User: The target is the Microcin J25-processing protein McjB C-terminal domain-containing protein from Sphingomonas.

Target sequence: MSPKTAPRLEDFALFAEACAALTLASLAVRFWPFRWIVASTRIGAGRQTALDPAPIALAVRRASRRLPWRIVCFQEGLATHWMLRGRGGAAQLHYGVRSDADRLSAHVWVSLWGQPVIGEEQADPHRCVATFPTPPLDA

Starting minibinder: SPERDFQIKILRIFVKNAHSKRFRKLRKRAKKVLAKEDIDDEDLLELVMDVGKGIILYGPDDN

Structure prediction before any mutation:
């Protein structure tokens, strides 16, 4: 019986892809005007109806811990979003701000078909200011 | 509107607290927008998103 559990090979491929996506996201958040980042959220047709986001989110979190520069929710969200969109998932990237006792925080999180993918654990205290792509998704 | 009020509140807190050199231009831009009597909604949203990006990437203030 061959080990069907060789998910390590598929996991390595996802990890490598996540490293590349995080690298590009890190460059984009530093060097791209915000409108280019927004435009990049529209990639893909969003037609896939059967996609499990959990391995992708895990790969992004694992890659985030290994890359040698500071990676925060913006790069994690953007990388995850791109990886889902590249597979035809109609992912949305959410941008929220929280004001608490004269302190500001901002957070980015990603959903797929309204279900949380990455960053959701901190989303609730933030008020959503924008979602990308904006409706309509294919515009 | 509640959305506009929230966005203005965000900018006021940012101007009050964001003293890092990396926020100097953004803080100046926020002050300019807040000084207007008739703030354009699109300019307000864009600025709020730029402020949030700065906070995410570089921290919430210059402390």
């Amino acid at each position: 019986m061959s080990p069907k559990t060789a998910p390590r090979l598929e996991d390595f491929a996802l990890f490598a892809e996540a490293c590349a996506a995080l690298t590009l996201a890190s460059l984009a958040v530093r060097f791209w005007p915000f409108r280019w980042i927004v435009a990049s959220t529209r990639i893909g047709a969003g037609r896939q109806t059967a996609l499990d986001p959990a391995p992708i989110a895990l790969a992004v979190r694992r890659a985030s811990r290994r890359l040698p520069w500071r990676i925060v929710c913006f790069q994690e969200g953007l990388a995850t979003h791109w990886m889902l969109r590249g597979r035809g998932g109609a992912a949305q990237l959410h941008y929220g701000v929280r004001s608490d006792a004269d302190r500001l925080s901002a957070h980015v999180w990603v959903s797929l078909w309204g279900q949380p993918v990455i960053g959701e654990e901190q989303a609730d205290p933030h008020r959503c200011v924008a979602t990308f792509p904006t409706p309509p998704l294919d515009a | 509107s509640p959305e506009r009020d929230f966005q203005i509140k965000i900018l006021r807190i940012f101007v009050k607290n964001a003293h890092s050199k990396r926020f100097r231009k953004l803080r100046k831009r926020a002050k300019k927008v807040l000084a207007k009597e008739d703030i354009d909604d699109e300019d307000l949203l864009e600025l709020v998103m730029d402020v949030g990006k700065g906070i995410i990437l570089y921290g919430p203030d210059d402390n």

All structures and binding effects here are model predictions, not experimental findings.

Binder Ile55, in helix 3, rests against target Leu104 and Ser105. Is the I55V mutant better, worse or a tie?

Model: A predicted tie, so the start remains the incumbent. Valine reaches the same residues, suggesting that isoleucine's extra carbon adds little.

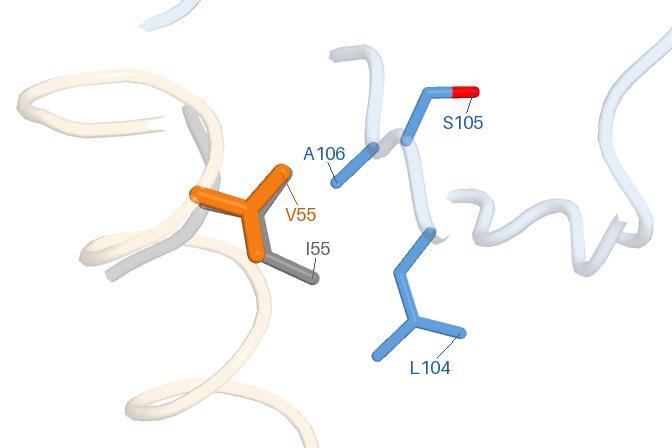
I55V beside target Leu104, Ser105 and Ala106, with the old side chain gray, the new one orange and target residues blue. In every panel, a dashed line is a polar contact in that particular model; some don't hold up in repeat predictions, and the text doesn't count them.

User: Binder Ile10 contacts target Val97 and Leu104, and Ile55 meets target Leu104 and Ser105. Binder Gln7 and Val48 graze target Val129, with Val48 also skimming Tyr95 and Val97. Classify Q7E/I10L/V48I/I55K as affinity-enhancing, affinity-reducing or neutral.

Model: Affinity-reducing in the model, so it is dropped. Leu10 adds target Ser99, but Lys55 loses Ser105, and binder Lys16 loses its salt bridge to target Asp102. A charge beside the target's nonpolar Leu104 may be unfavorable, though no substitution is isolated.

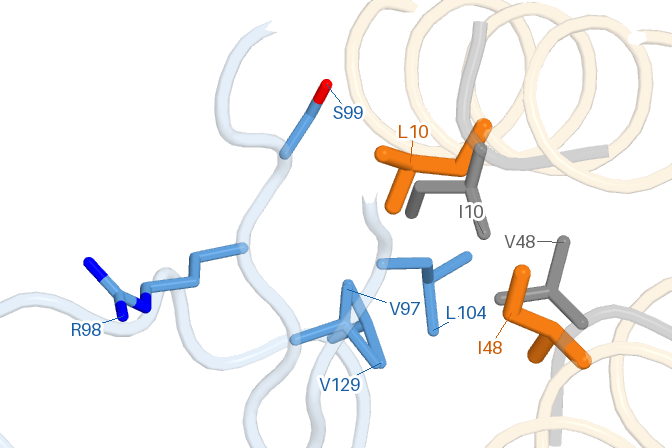
I10L and V48I with target Val97, Ser99, Leu104 and Val129.

User: Binder Ile13, in helix 1, lies against target Asp102 and Leu104. How would you describe the impact of I13R?

Model: Negligible, by prediction, and Ile13 stays. Arginine still touches target Leu104 and hydrogen-bonds to Ser99 and the Ala101 backbone. Those bonds may only repay the cost of taking a charged group partly out of water.

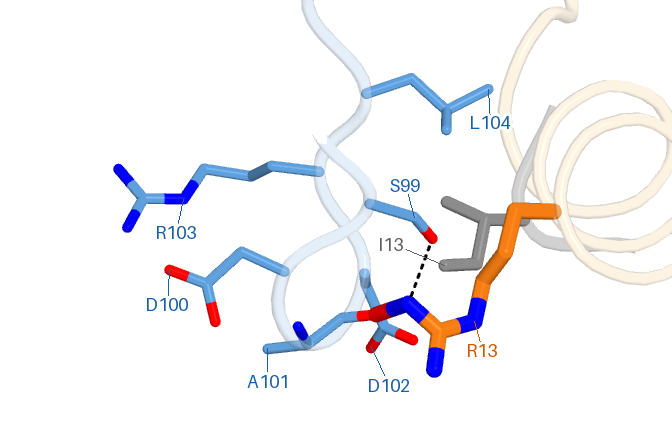
I13R beside the target stretch from Ser99 to Leu104.

User: Binder Asn17, a turn further along, hydrogen-bonds to the backbone of target Asp102. True or false: N17K would cost some binding.

Model: False; it gains predicted binding and becomes the incumbent. Lysine gives up the hydrogen bond and lies against Asp102. Its positive charge may suit that acidic neighbor, although it forms no modelled salt bridge.

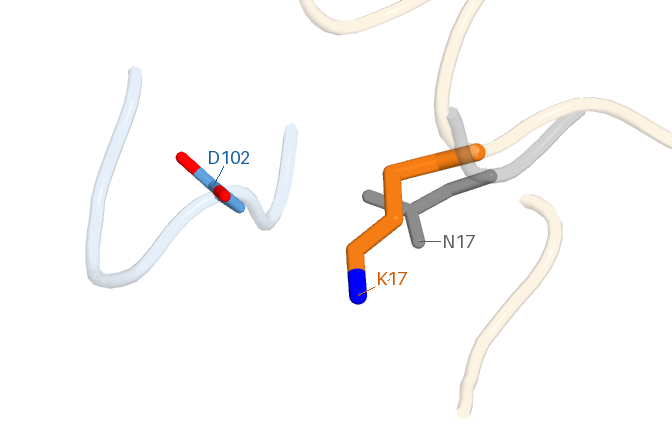
N17K beside target Asp102.

User: Binder Ile56, in helix 3, nestles among target Val72, Cys73, Phe74, Ala106 and His107. Is I56H expected to enhance or reduce affinity?

Model: Expected to reduce it greatly, so Ile56 stays. His56 makes a backbone hydrogen bond to target Arg70 and bonds to the Ala106 backbone, but loses His107. The salt bridge from binder Lys16 also disappears. A rigid, polar ring probably fits this largely nonpolar pocket poorly.

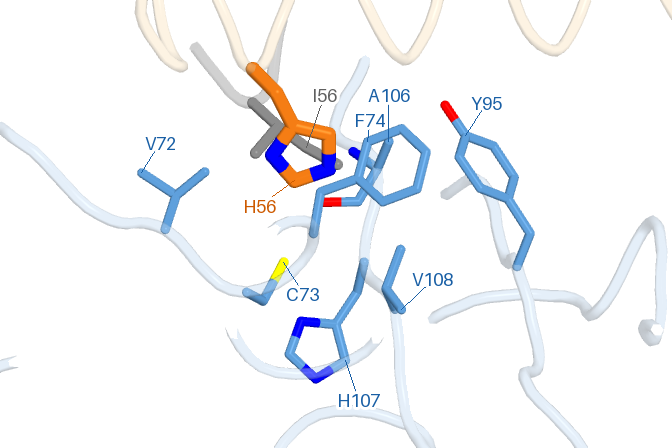
I56H among target Val72, Cys73, Phe74, Ala106 and His107.

User: Binder Lys53, in helix 3, touches target Val29 and Phe74, hydrogen-bonds to the Val29 backbone, and bonds through its own backbone to target Tyr95. Describe the predicted consequence of K53R.

Model: Improvement. This mutant becomes the incumbent. Arginine keeps those contacts and adds a hydrogen bond to the backbone of target Trp32. Its broad guanidinium group probably bridges neighboring carbonyls better than lysine's amine can.

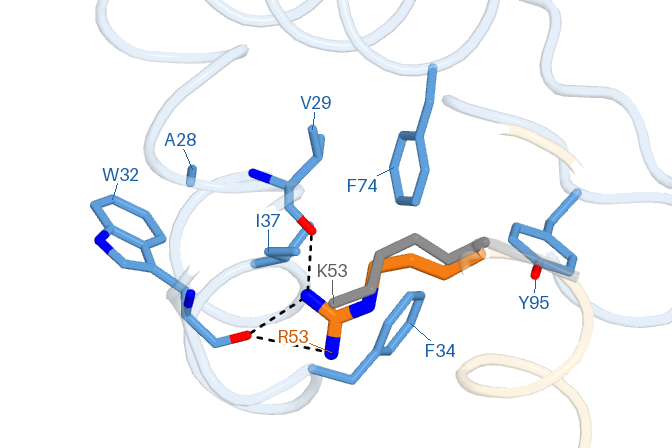
K53R with target Val29, Trp32, Phe74 and Tyr95.

User: Binder Ile10, Ile13, Phe14 and Ile55 all touch target Leu104. Tag I10E/I13V/F14H/I55R as better, worse or a tie.

Model: Far worse in the prediction, and the incumbent stands. The binder cannot be placed reliably, so there are no new contacts to interpret. Charged and polar groups plausibly disrupt the hydrophobic cluster around Leu104, but no single substitution can be blamed.

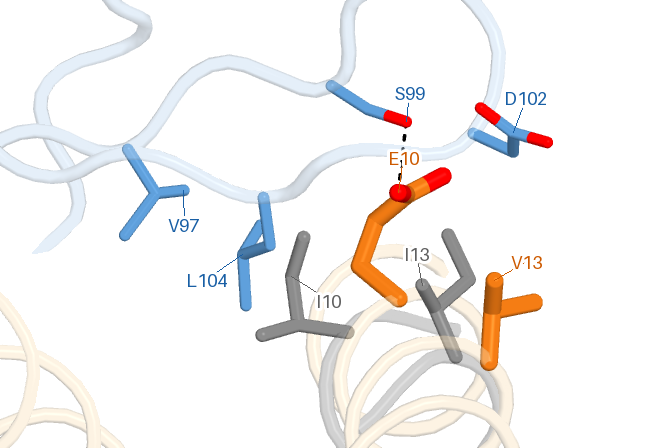
I10E and I13V with target Val97, Ser99, Asp102 and Leu104.

User: Binder Glu46, in helix 3, only brushes target Arg35. How would you classify the effect of E46Y on affinity?

Model: Affinity-enhancing, as computed, and it is carried forward. Tyrosine lies across target Phe34, Arg35 and Val38, while binder Arg53 gains target Phe34 and binder Leu45 gains target Val129. The ring probably covers a nonpolar patch that glutamate leaves open.

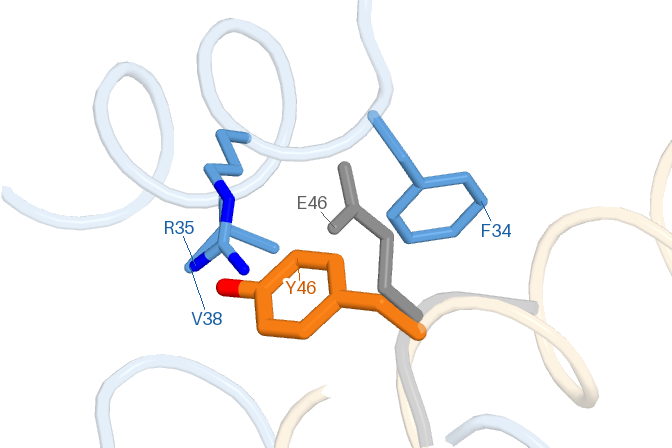
E46Y beside target Phe34, Arg35 and Val38.

User: Binder Phe6, in helix 1, sits against target Val97, Arg127 and Val129. What impact does F6W have?

Model: Negative, according to the model, so Phe6 stays. Tryptophan keeps the same partners, but contacts shift elsewhere: some appear, while binder Pro2 loses its backbone hydrogen bond to target Arg127 and binder Leu45 leaves Val129. The larger ring may nudge the binder into a poorer fit.

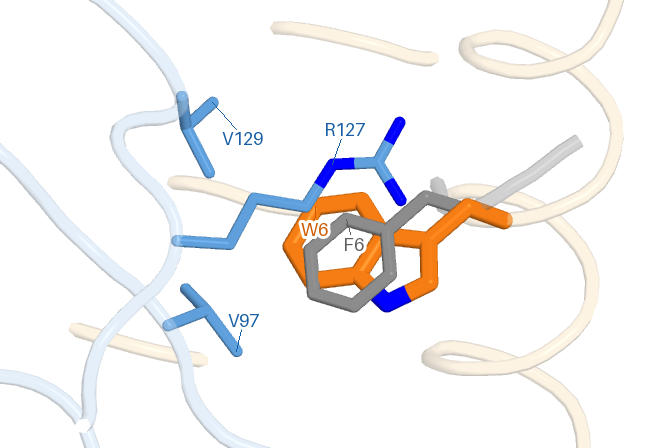
F6W with target Val97, Arg127 and Val129.

User: Binder Tyr46 covers target Phe34, Arg35 and Val38. True or false: Y46M would cost some binding.

Model: True, predicted binding is lost, and Tyr46 is kept. Methionine reaches only Arg35, which supports the idea that this patch rewards the breadth of a ring more than hydrophobicity alone.

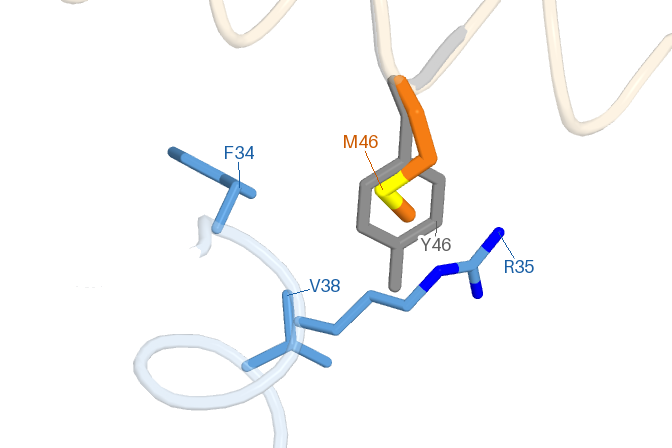
Y46M beside target Phe34, Arg35 and Val38.

User: Binder Glu3 grazes target Arg127, Lys17 touches target Asp102, Met49 meets target Phe34, Tyr95 and Phe132, and Ile56 occupies the pocket by target Phe74. Is E3M/K17N/M49L/I56M expected to enhance or reduce affinity?

Model: Expected to enhance it, and all four substitutions enter the incumbent. Met3 lies on target Arg127 and Val129, Asn17 regains its hydrogen bond, and Leu49 keeps methionine's partners. Met56 trades target Val72 for Tyr95 and Val108, and its backbone bonds to target Arg70. Added nonpolar contact at positions 3 and 56 may explain the gain, but neither is tested alone.

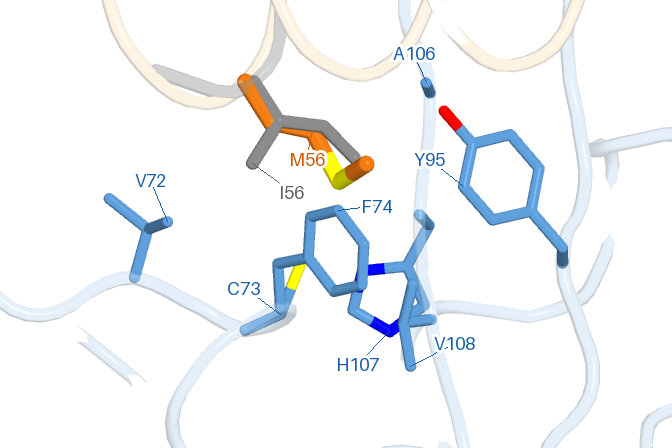
I56M among target Val72, Phe74, Tyr95, His107 and Val108.

User: Binder Leu49, in helix 3, contacts target Phe34, Tyr95 and Phe132. What is the predicted consequence of L49M?

Model: None. Leu49 stays. Methionine meets the same aromatic rings, so either nonpolar chain seems adequate, and M49L is unlikely to account for the previous gain.

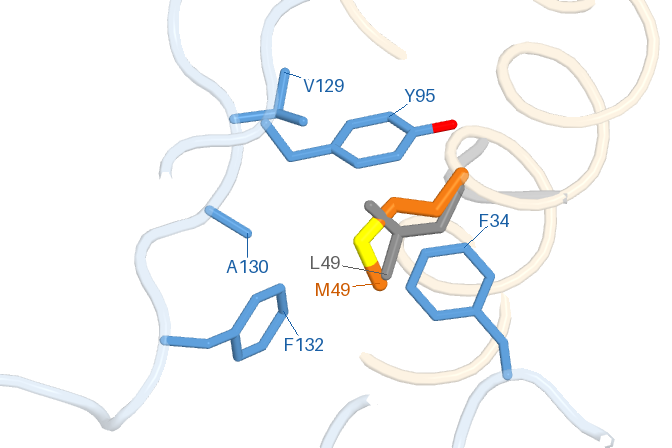
L49M with target Phe34, Tyr95 and Phe132.

User: Binder Leu26, in helix 2, makes no lasting contact with the target. Is L26I better, worse or a tie?

Model: A computed tie, leaving the incumbent unchanged. Isoleucine also stays clear of the target, which probably explains why this conservative swap matters little.

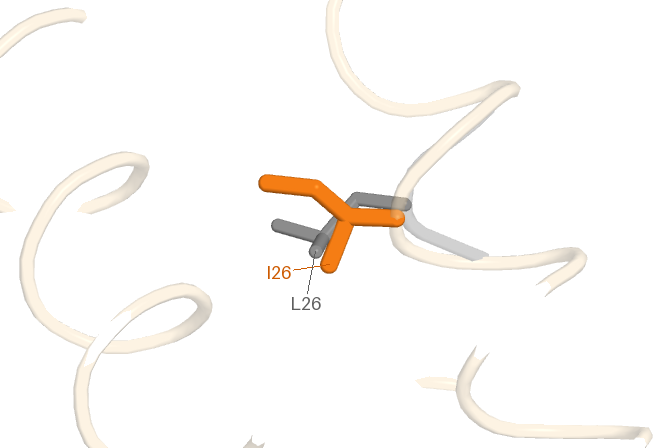
L26I, with no target residue near enough to draw.

User: Binder Phe6 touches target Val97, Arg127 and Val129, Leu49 meets the target's aromatic cluster, Gly54 has no consistent partner, and Met56 fills the pocket by target Phe74. Classify F6Y/L49M/G54F/M56I.

Model: Strongly affinity-reducing in the model, so it is discarded. Tyr6 exchanges packing against target Val97 for a hydrogen bond to its backbone, Met49 adds target Ala130, and Phe54 finds no stable partner. Ile56 regains target Val72 but loses Arg70, Phe74, Tyr95 and Val108. Poorer pocket filling or strain from replacing glycine could contribute; only L49M has been tried alone on this incumbent, and it is neutral.

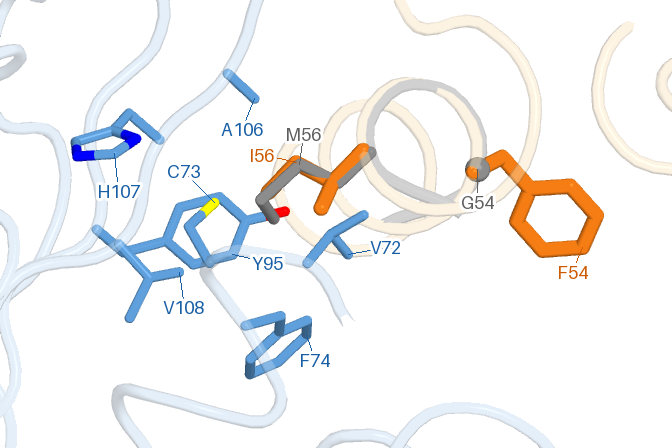
M56I and G54F with target Val72, Phe74, Tyr95 and Val108.

User: Binder Pro2 skims target Arg127, Leu45 skims target Val129 and Ala130, Leu49 sits in the aromatic cluster, and Asp62, in a loop, forms a salt bridge with target Arg103. How would you describe the impact of P2V/L45V/L49E/D62P?

Model: Negative, by prediction, and the incumbent holds. Val2 remains marginal, Val45 and Pro62 lack stable contacts, and Glu49 loses target Phe132. Binder Tyr46 also loses target Phe34. Charge among the aromatic rings and the missing Arg103 salt bridge are both plausible causes, which this mutant cannot separate.

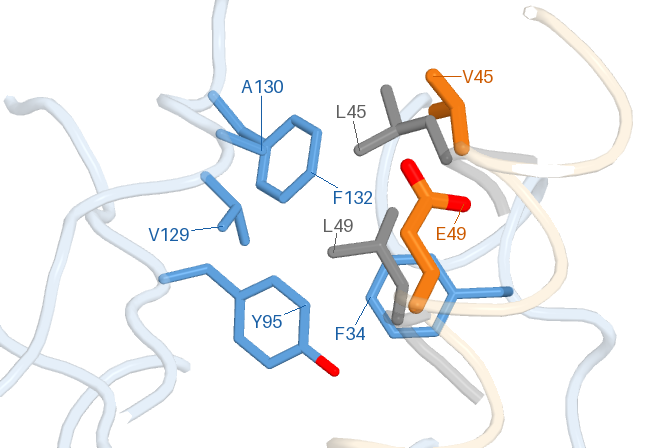
L49E and L45V with target Phe34, Tyr95, Val129 and Phe132.

User: Binder Leu49 still lies against target Phe34, Tyr95 and Phe132. True or false: L49R would cost some binding.

Model: True, modelled binding falls, so Leu49 stays. Arg49 keeps the backbone hydrogen bond to target Tyr95 but no longer packs against it. Binder Glu42 loses its salt bridge to target Arg35, and binder Tyr46 loses target Phe34. With leucine and methionine interchangeable and both charged mutants worse, the site appears to prefer a nonpolar chain.

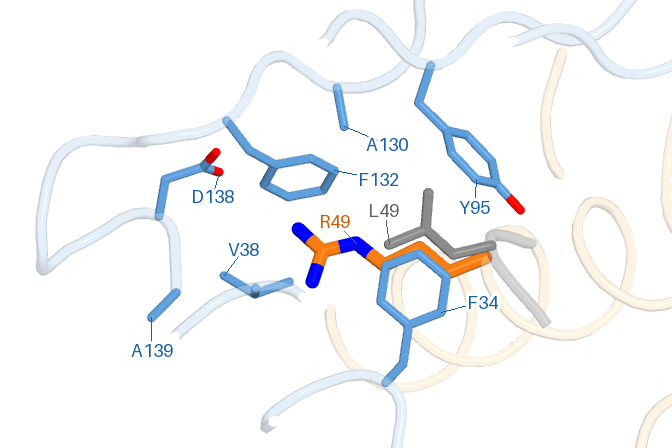
L49R with target Phe34, Val38, Tyr95 and Phe132.

User: Which design is best overall?

Model: The incumbent, E3M/E46Y/M49L/K53R/I56M relative to the start. It is predicted to bind far better than the starting design, with a confidently modelled interface.

Final sequence: SPMRDFQIKILRIFVKNAHSKRFRKLRKRAKKVLAKEDIDDEDLLYLVLDVGRGIMLYGPDDN

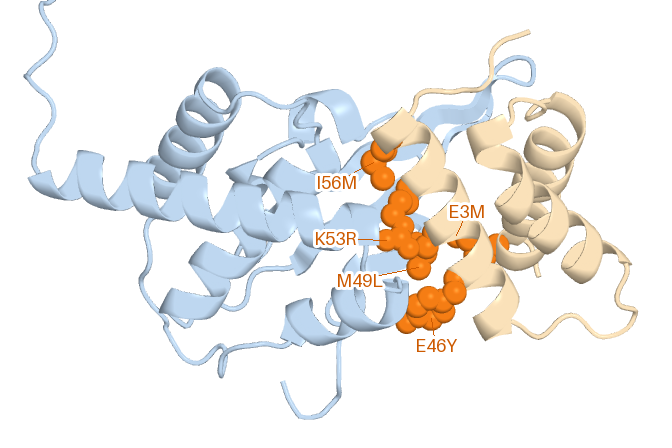
The whole final complex, with the target pale blue, the binder pale orange and side chains that differ from the start as orange spheres.

User: What does this target want from a binder?

Model: On binder helix 3, the predictions favor an aromatic ring at 46 over target Phe34, Arg35 and Val38, leucine or methionine at 49 against the aromatic cluster, and arginine at 53 to reach the backbones of target Val29 and Trp32. Isoleucine or valine suits 55, and 56 wants a nonpolar chain, methionine in the best design.

On helix 1, the favored design places nonpolar residues at 3, 6, 10 and 14 against the target strands bearing Val97, Leu104, Arg127 and Val129. Position 13 tolerates arginine. Binder Lys16 and position 17 face target Asp102; lysine at 17 is favored as a lone substitution, although the best design carries asparagine.

The predictions argue against charge at 49, histidine at 56, tryptophan at 6 and methionine in place of Tyr46, and, from combined substitutions only, against charges at binder positions 10 and 55 beside target Leu104.